# Designing a minibinder for 7,8-dihydroneopterin aldolase

The target is 7,8-dihydroneopterin aldolase: MADRIELTGLECFGYHGVFEEEKRTGQPFIVDITCWLDSTPAAASDNVADTVHYGELAEMAHRIVTGPARDLIETVAAEIADTAMKEWPILHAVEVTIHKPLAPIGLAFADVAVVARRSRRKA

The starting binder is: GKISKDNYDADIFRIWRKLRDGEPFDLEALMKQYGLDDPDEYELVVERAESGRIQAIYLEKKKQ

Backbone model:
Amino acid sequence: MADRIELTGLECFGYHGVFEEEKRTGQPFIVDITCWLDSTPAAASDNVADTVHYGELAEMAHRIVTGPARDLIETVAAEIADTAMKEWPILHAVEVTIHKPLAPIGLAFADVAVVARRSRRKA
Amino acid sequence: GKISKDNYDADIFRIWRKLRDGEPFDLEALMKQYGLDDPDEYELVVERAESGRIQAIYLEKKKQ
């Protein structure tokens, strides 16, 4: 059973999308990240070095979403998830959700999002 | 004034959020407050789907 850190509603403006208009004008994206880890060491030590620094997590995700444009937000979500697992070996798993509220769909809807998940296998 | 890329993106996001939430605001005044207002060269474009959902929001030059 793992504890978790939840970063919710990170506001990022980016230029991802398959359509040329999206790559030219950009749009809002909203990022949620859940990290699963054992928080017992940090709770005992009271030291941020023993957990995931959520400020650094937020800055990493923001940098990727505001960086080079991709066609698919699945690619962006995967890049964030892969980067998190590499940067923080303490993570058991990570889940990255990217919301694209302005998605160019002609139908009525509240939101559309993609989810990337990465986890470690037990030895 | 001039718009840096970082300020532009954050300011457009903030305007979108107010539009999304239905918060009353004076768009022209807000653009001036955030440095987005250049009424001789730019206009704010908000594109909506048939449902009324915002599909795009950006500044567009009127003419160069």

Every structure here, and every gain or loss reported, is a computational estimate rather than a measurement.

## The binder's loop and first helix

What does I54E do in the binder's loop? The variant underperforms the starting design by a wide margin in silico. Binder I54 rests against target L102, whereas with glutamate the model finds no reliable placement for the binder. A charge is probably a poor partner for this hydrophobic side chain.

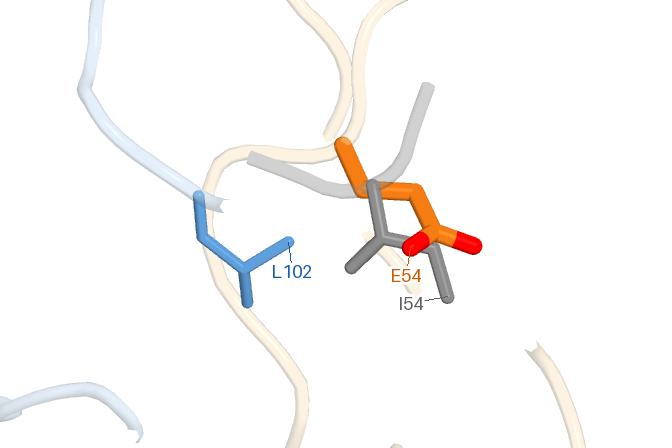
I54E beside target L102, with the old side chain in gray, the new one in orange and the target in blue. In every panel, a dashed line is a polar contact in that particular model; the text counts only contacts that most of the models share.

How does D6K + F13Y + W16Y + R53F fare? It is far less likely to bind, by the model, and its position is uncertain. In the parent sequence, binder F13 lies on target strand residues E11, C12 and P28, and binder W16 covers target P28, I30, P101 and L102. Binder R53 hydrogen-bonds to the target backbone at P101, A103 and I105, which a phenylalanine side chain cannot do. That loss may matter, but three contacting residues change together.

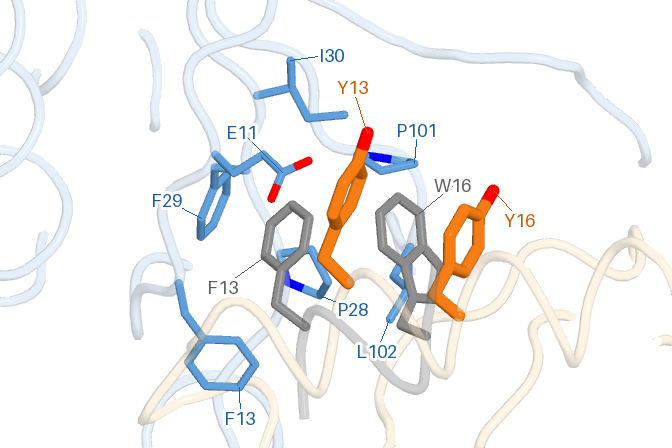
F13Y and W16Y, overlaid on the parent's pose, near target E11, F13, P28, I30 and L102.

What follows from F13R + I54V? The modelled interface deteriorates sharply, leaving no dependable pose. Arginine puts a charge where the binder's ring meets target C12 and P28, while valine shortens the side chain facing target L102. Either could be responsible.

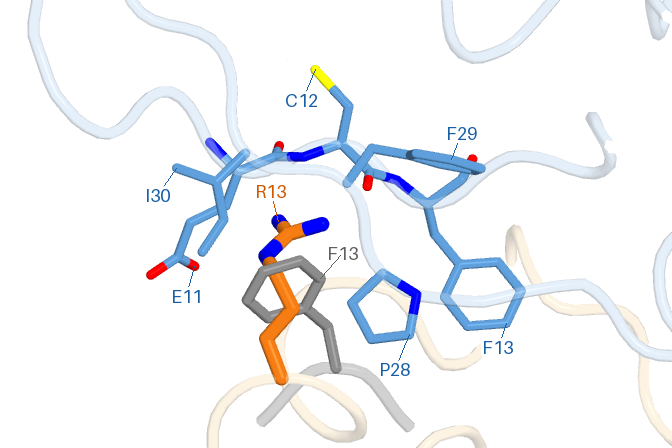
F13R, overlaid on the parent's pose, near target E11, C12 and P28.

What about S51L, alone in the binder's loop? This variant falls far short in silico and cannot be placed with confidence. Binder S51 sits against target A108, so leucine may be too bulky here, or the loop may need a polar residue. The starting design remains the parent sequence.

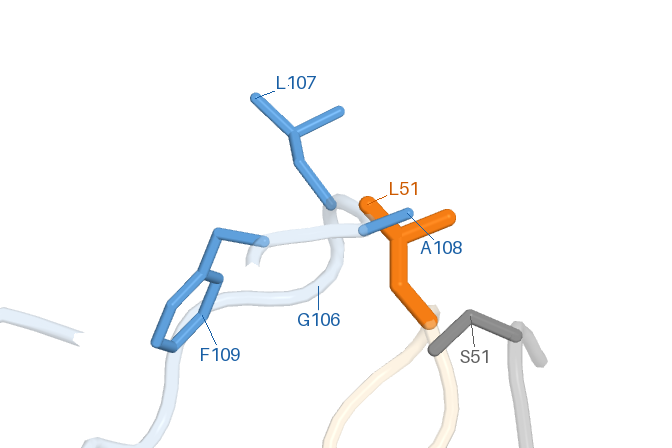
S51L, overlaid on the parent's pose, beside target G106 to F109.

## The binder's strands

How does K18H + K32R + I54M + Q55Y compare? By the model, it is less likely to bind. Binder positions 18 and 32, both helical, make no lasting target contact. Binder M54 only grazes target L102, and Y55, on the second strand, trades glutamine's hydrogen bond to the target I105 backbone for packing on target P104. Some packing is gained elsewhere, but binder D9 loses its hydrogen bond to target Y15, and binder E47 comes close to the similarly charged target E21.

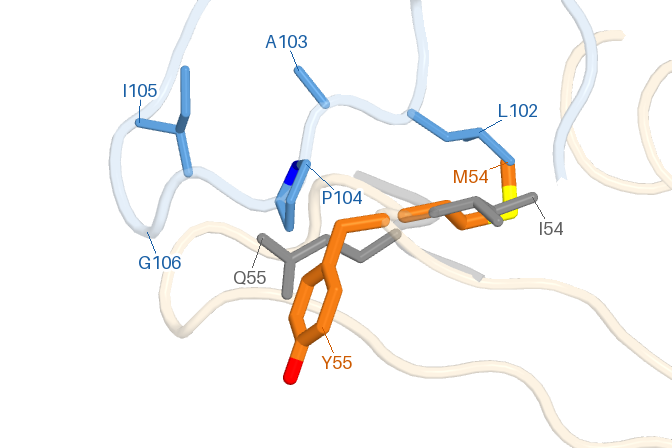
Q55Y and I54M beside target L102 to G106.

And E47K + Q55Y, one on each strand? The modelled interface improves, and this becomes the parent sequence. Binder E47 had no stable partner, but K47 forms a salt bridge with E21 on a target helix. Binder Y55 gives up the backbone hydrogen bond and only brushes target L102 to P104. The new charge pairing is the likelier explanation, although it is not tested alone.

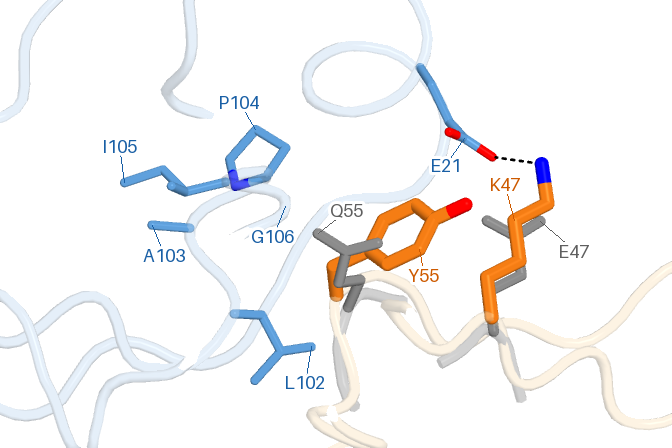
Q55Y and E47K with target E21 and L102 to G106.

## Around target F13 and Y15

What happens with D9N + I54M? The pair underperforms in silico. In the first helix, binder D9 touches target F13 and hydrogen-bonds to target Y15, while N9 keeps only the F13 contact. Binder M54 again sits loosely against target L102. These losses may outweigh a new hydrogen bond from binder R53 to the target L107 backbone.

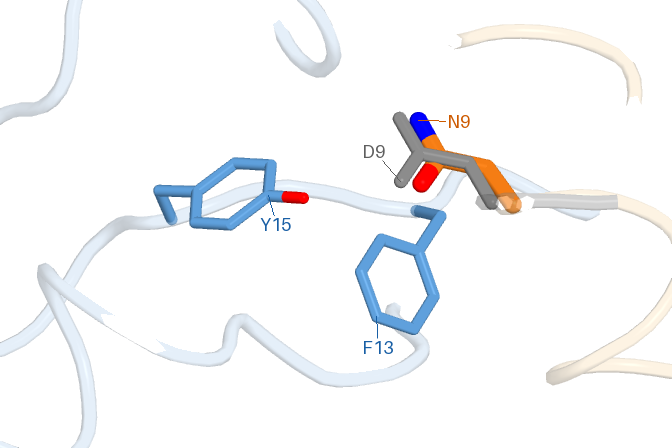
D9N beside target F13 and Y15.

Where does F13L + R17Y + R20M + Y55M lead? The variant is much less likely to bind, by the model, and has no trustworthy pose. It removes the aromatic ring at binder position 13 and the charge that lets binder R17 pair with target E11. Both seem costlier than replacing binder R20 and Y55, which hardly reach the target.

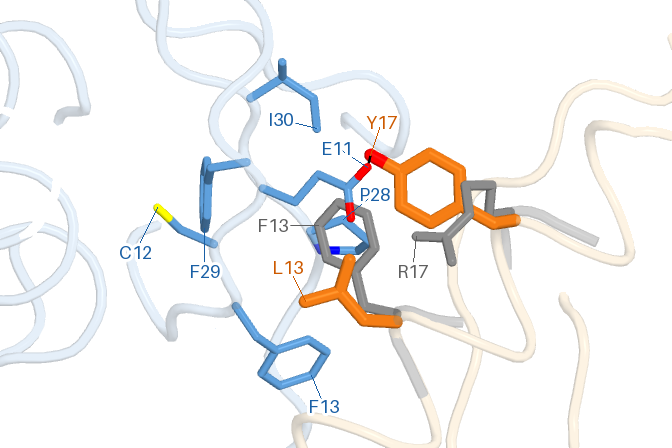
F13L and R17Y near target E11, C12, F13 and P28.

What does D9N + A10K + I54M + Y55E give? The modelled interface deteriorates greatly, and no clear arrangement emerges. Beyond the pair already tried, this adds a charge at binder position 10, which has no regular contact, and another at 55, beside the target's largely nonpolar L102 to P104. The latter may be a mismatch, but the two are not separated.

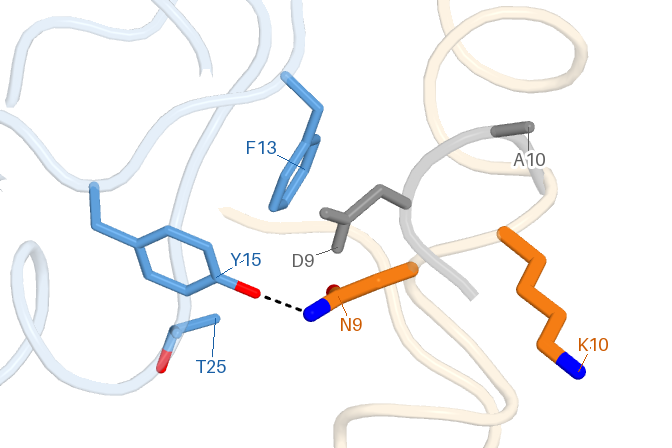
D9N and A10K near target F13, Y15 and T25.

How about D9N + I12M + D40E + I54M? It outperforms the parent sequence in silico and replaces it. This time binder N9 keeps the hydrogen bond to target Y15, M54 settles on target L102, and binder F13 extends to target I30. Since D9N + I54M alone fares worse, the difference lies with I12M, D40E or both. Binder E40 stays out of contact, whereas M12, like the isoleucine before it, lies on target F13, where its flexibility may ease the fit.

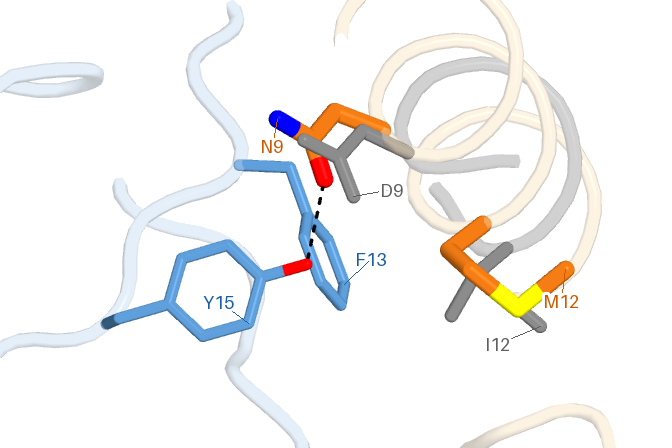
D9N and I12M beside target F13 and Y15.

## The first helix and the target's strands

What is the effect of A10R + W16Y + P39A + A49D? The variant is more likely to bind, by the model, and all four substitutions carry forward. Binder Y16 retains tryptophan's contacts with target P28, P101 and L102 but lets go of I30. Binder R10 and A39 have no steady partners, and D49 skims target G106 and L107. Binder Y55 now rests on target P104, while R53 loses its bond to target I105. These mixed changes do not single out a cause.

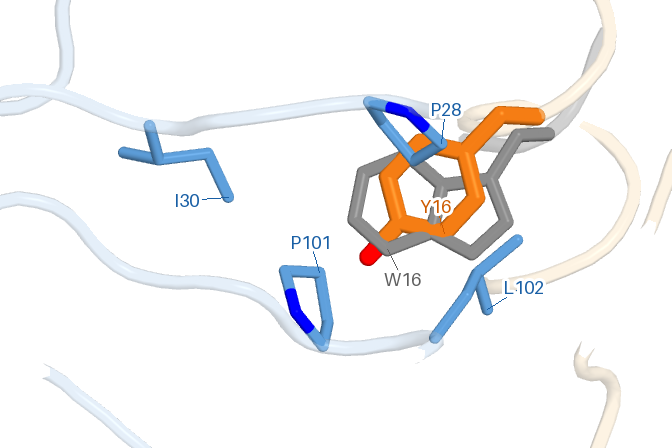
W16Y among target P28, I30, P101 and L102.

What comes of K5E + F13A, both in the first helix? The modelled interface deteriorates badly. Binder E5 abandons lysine's contact with target Y15, and A13 is too short to cover target E11, C12, P28 and I30. The binder shifts, also losing the salt bridge to target E21 and the packing of its M54 on target L102.

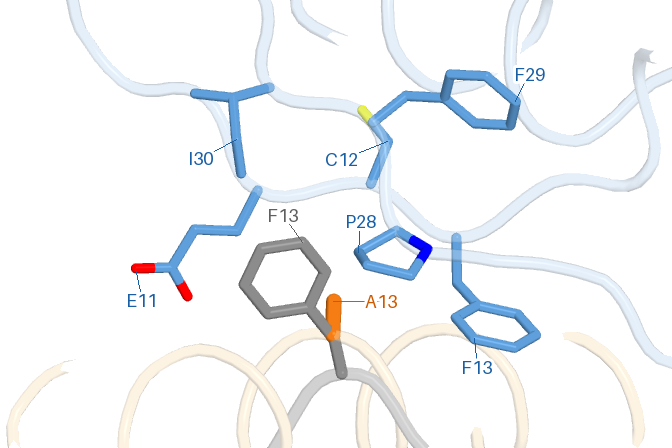
F13A near target E11, C12, P28 and I30.

Is K5H + F13A any different? It too underperforms heavily in silico, now without a convincing pose. Histidine replaces the lysine that meets target Y15, and the ring at binder position 13 is again missing. That shared loss is the natural suspect, though position 5 changes both times.

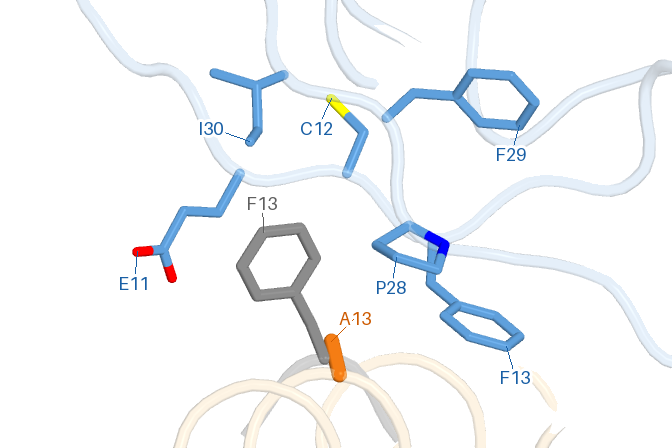
F13A, overlaid on the parent's pose, near target E11, C12, P28 and I30.

How does N9P + F13N + I57Y + Y58K behave? By the model, binding is far less likely, and the placement is unresolved. Proline cannot keep the hydrogen bond to target Y15 and may distort the binder's helix, while asparagine offers little hydrophobic surface to target P28 and I30. The binder's second strand also gains bulk at 57 and loses the ring resting on target T25.

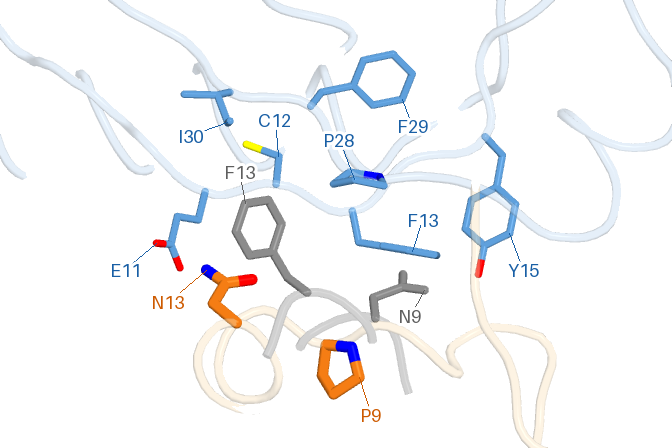
F13N and N9P, overlaid on the parent's pose, near target F13, Y15, P28 and I30.

What does D11L do in the binder's first helix? The variant outperforms in silico and becomes the parent sequence. Neither side chain keeps contact with the target, so the contacts offer no explanation. Leucine favors helices more than aspartate does and may steady this one.

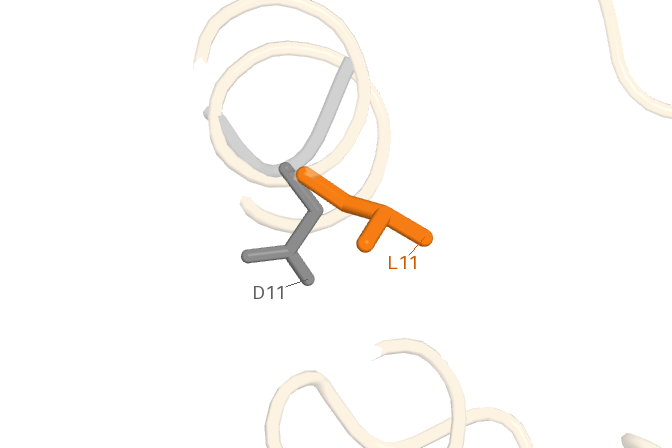
D11L, with no target residue close enough to be drawn.

## Contacts from helix, loop and strand

How does F13Y + R53D turn out? The modelled interface deteriorates. Binder Y13 keeps much of the ring's packing but no longer reaches target I30. Binder R53 by now hydrogen-bonds to the target backbone at P101 and F109, whereas the short, acidic D53 merely grazes target A108. Binder Y55 also leaves target P104. The lost arginine is the more plausible cause, though tyrosine may contribute.

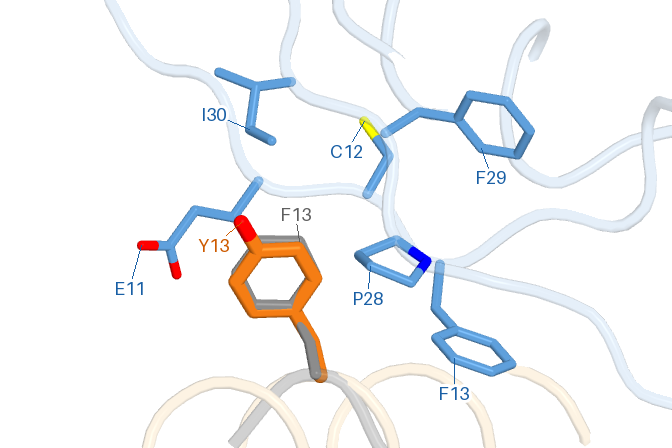
F13Y near target E11, C12, F13, P28 and I30.

What about N9V + A56K + I57T + Y58L? It underperforms severely in silico, with no credible pose. Valine cannot hydrogen-bond to target Y15. On the binder's second strand, lysine adds bulk and charge near target E21 and L102, threonine makes the contact with target F13 more polar, and leucine replaces the ring on target T25. Their separate effects are unknown.

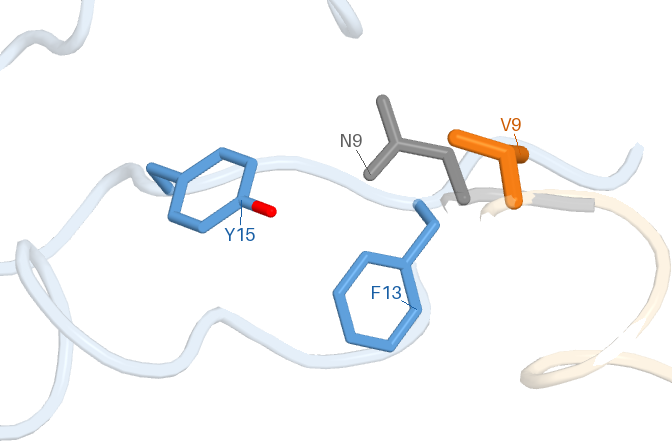
N9V beside target F13 and Y15.

## What the target favors

The best design is the D11L variant, which far outperforms the start in silico and has a confidently predicted interface. It carries D9N + A10R + D11L + I12M + W16Y + P39A + D40E + E47K + A49D + I54M + Q55Y.

Its sequence is: GKISKDNYNRLMFRIYRKLRDGEPFDLEALMKQYGLDDAEEYELVVKRDESGRMYAIYLEKKKQ

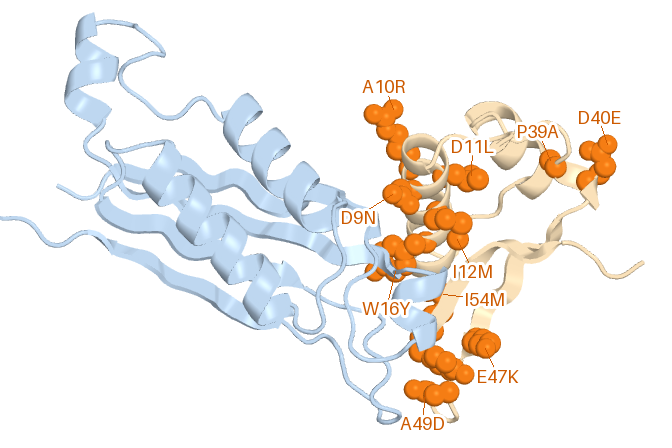
The final complex, with the target in pale blue, the binder in pale orange and side chains that differ from the start as orange spheres.

Along the binder's first helix, the predictions favor phenylalanine at 13 against target E11, C12, P28 and I30, and an aromatic residue at 16 against target P28, P101 and L102. Every variant replacing binder F13 does worse, although none changes it alone. Binder K5 and a hydrogen-bonding residue at 9 meet target Y15, while hydrophobic side chains at 12 and 57 meet target F13. Positive charges at binder 17 and 47 complement target E11 and E21.

Against the target's P101 to F109 loop, the predictions favor a small residue at binder 51, arginine at 53 for backbone hydrogen bonds, and isoleucine or methionine at 54. Binder Y55 and Y58 add packing on target P104 and T25.

The clearest things to avoid, each tested alone, are glutamate at binder 54 and leucine at 51. With less certainty, the predictions also argue against giving up binder F13 or R53.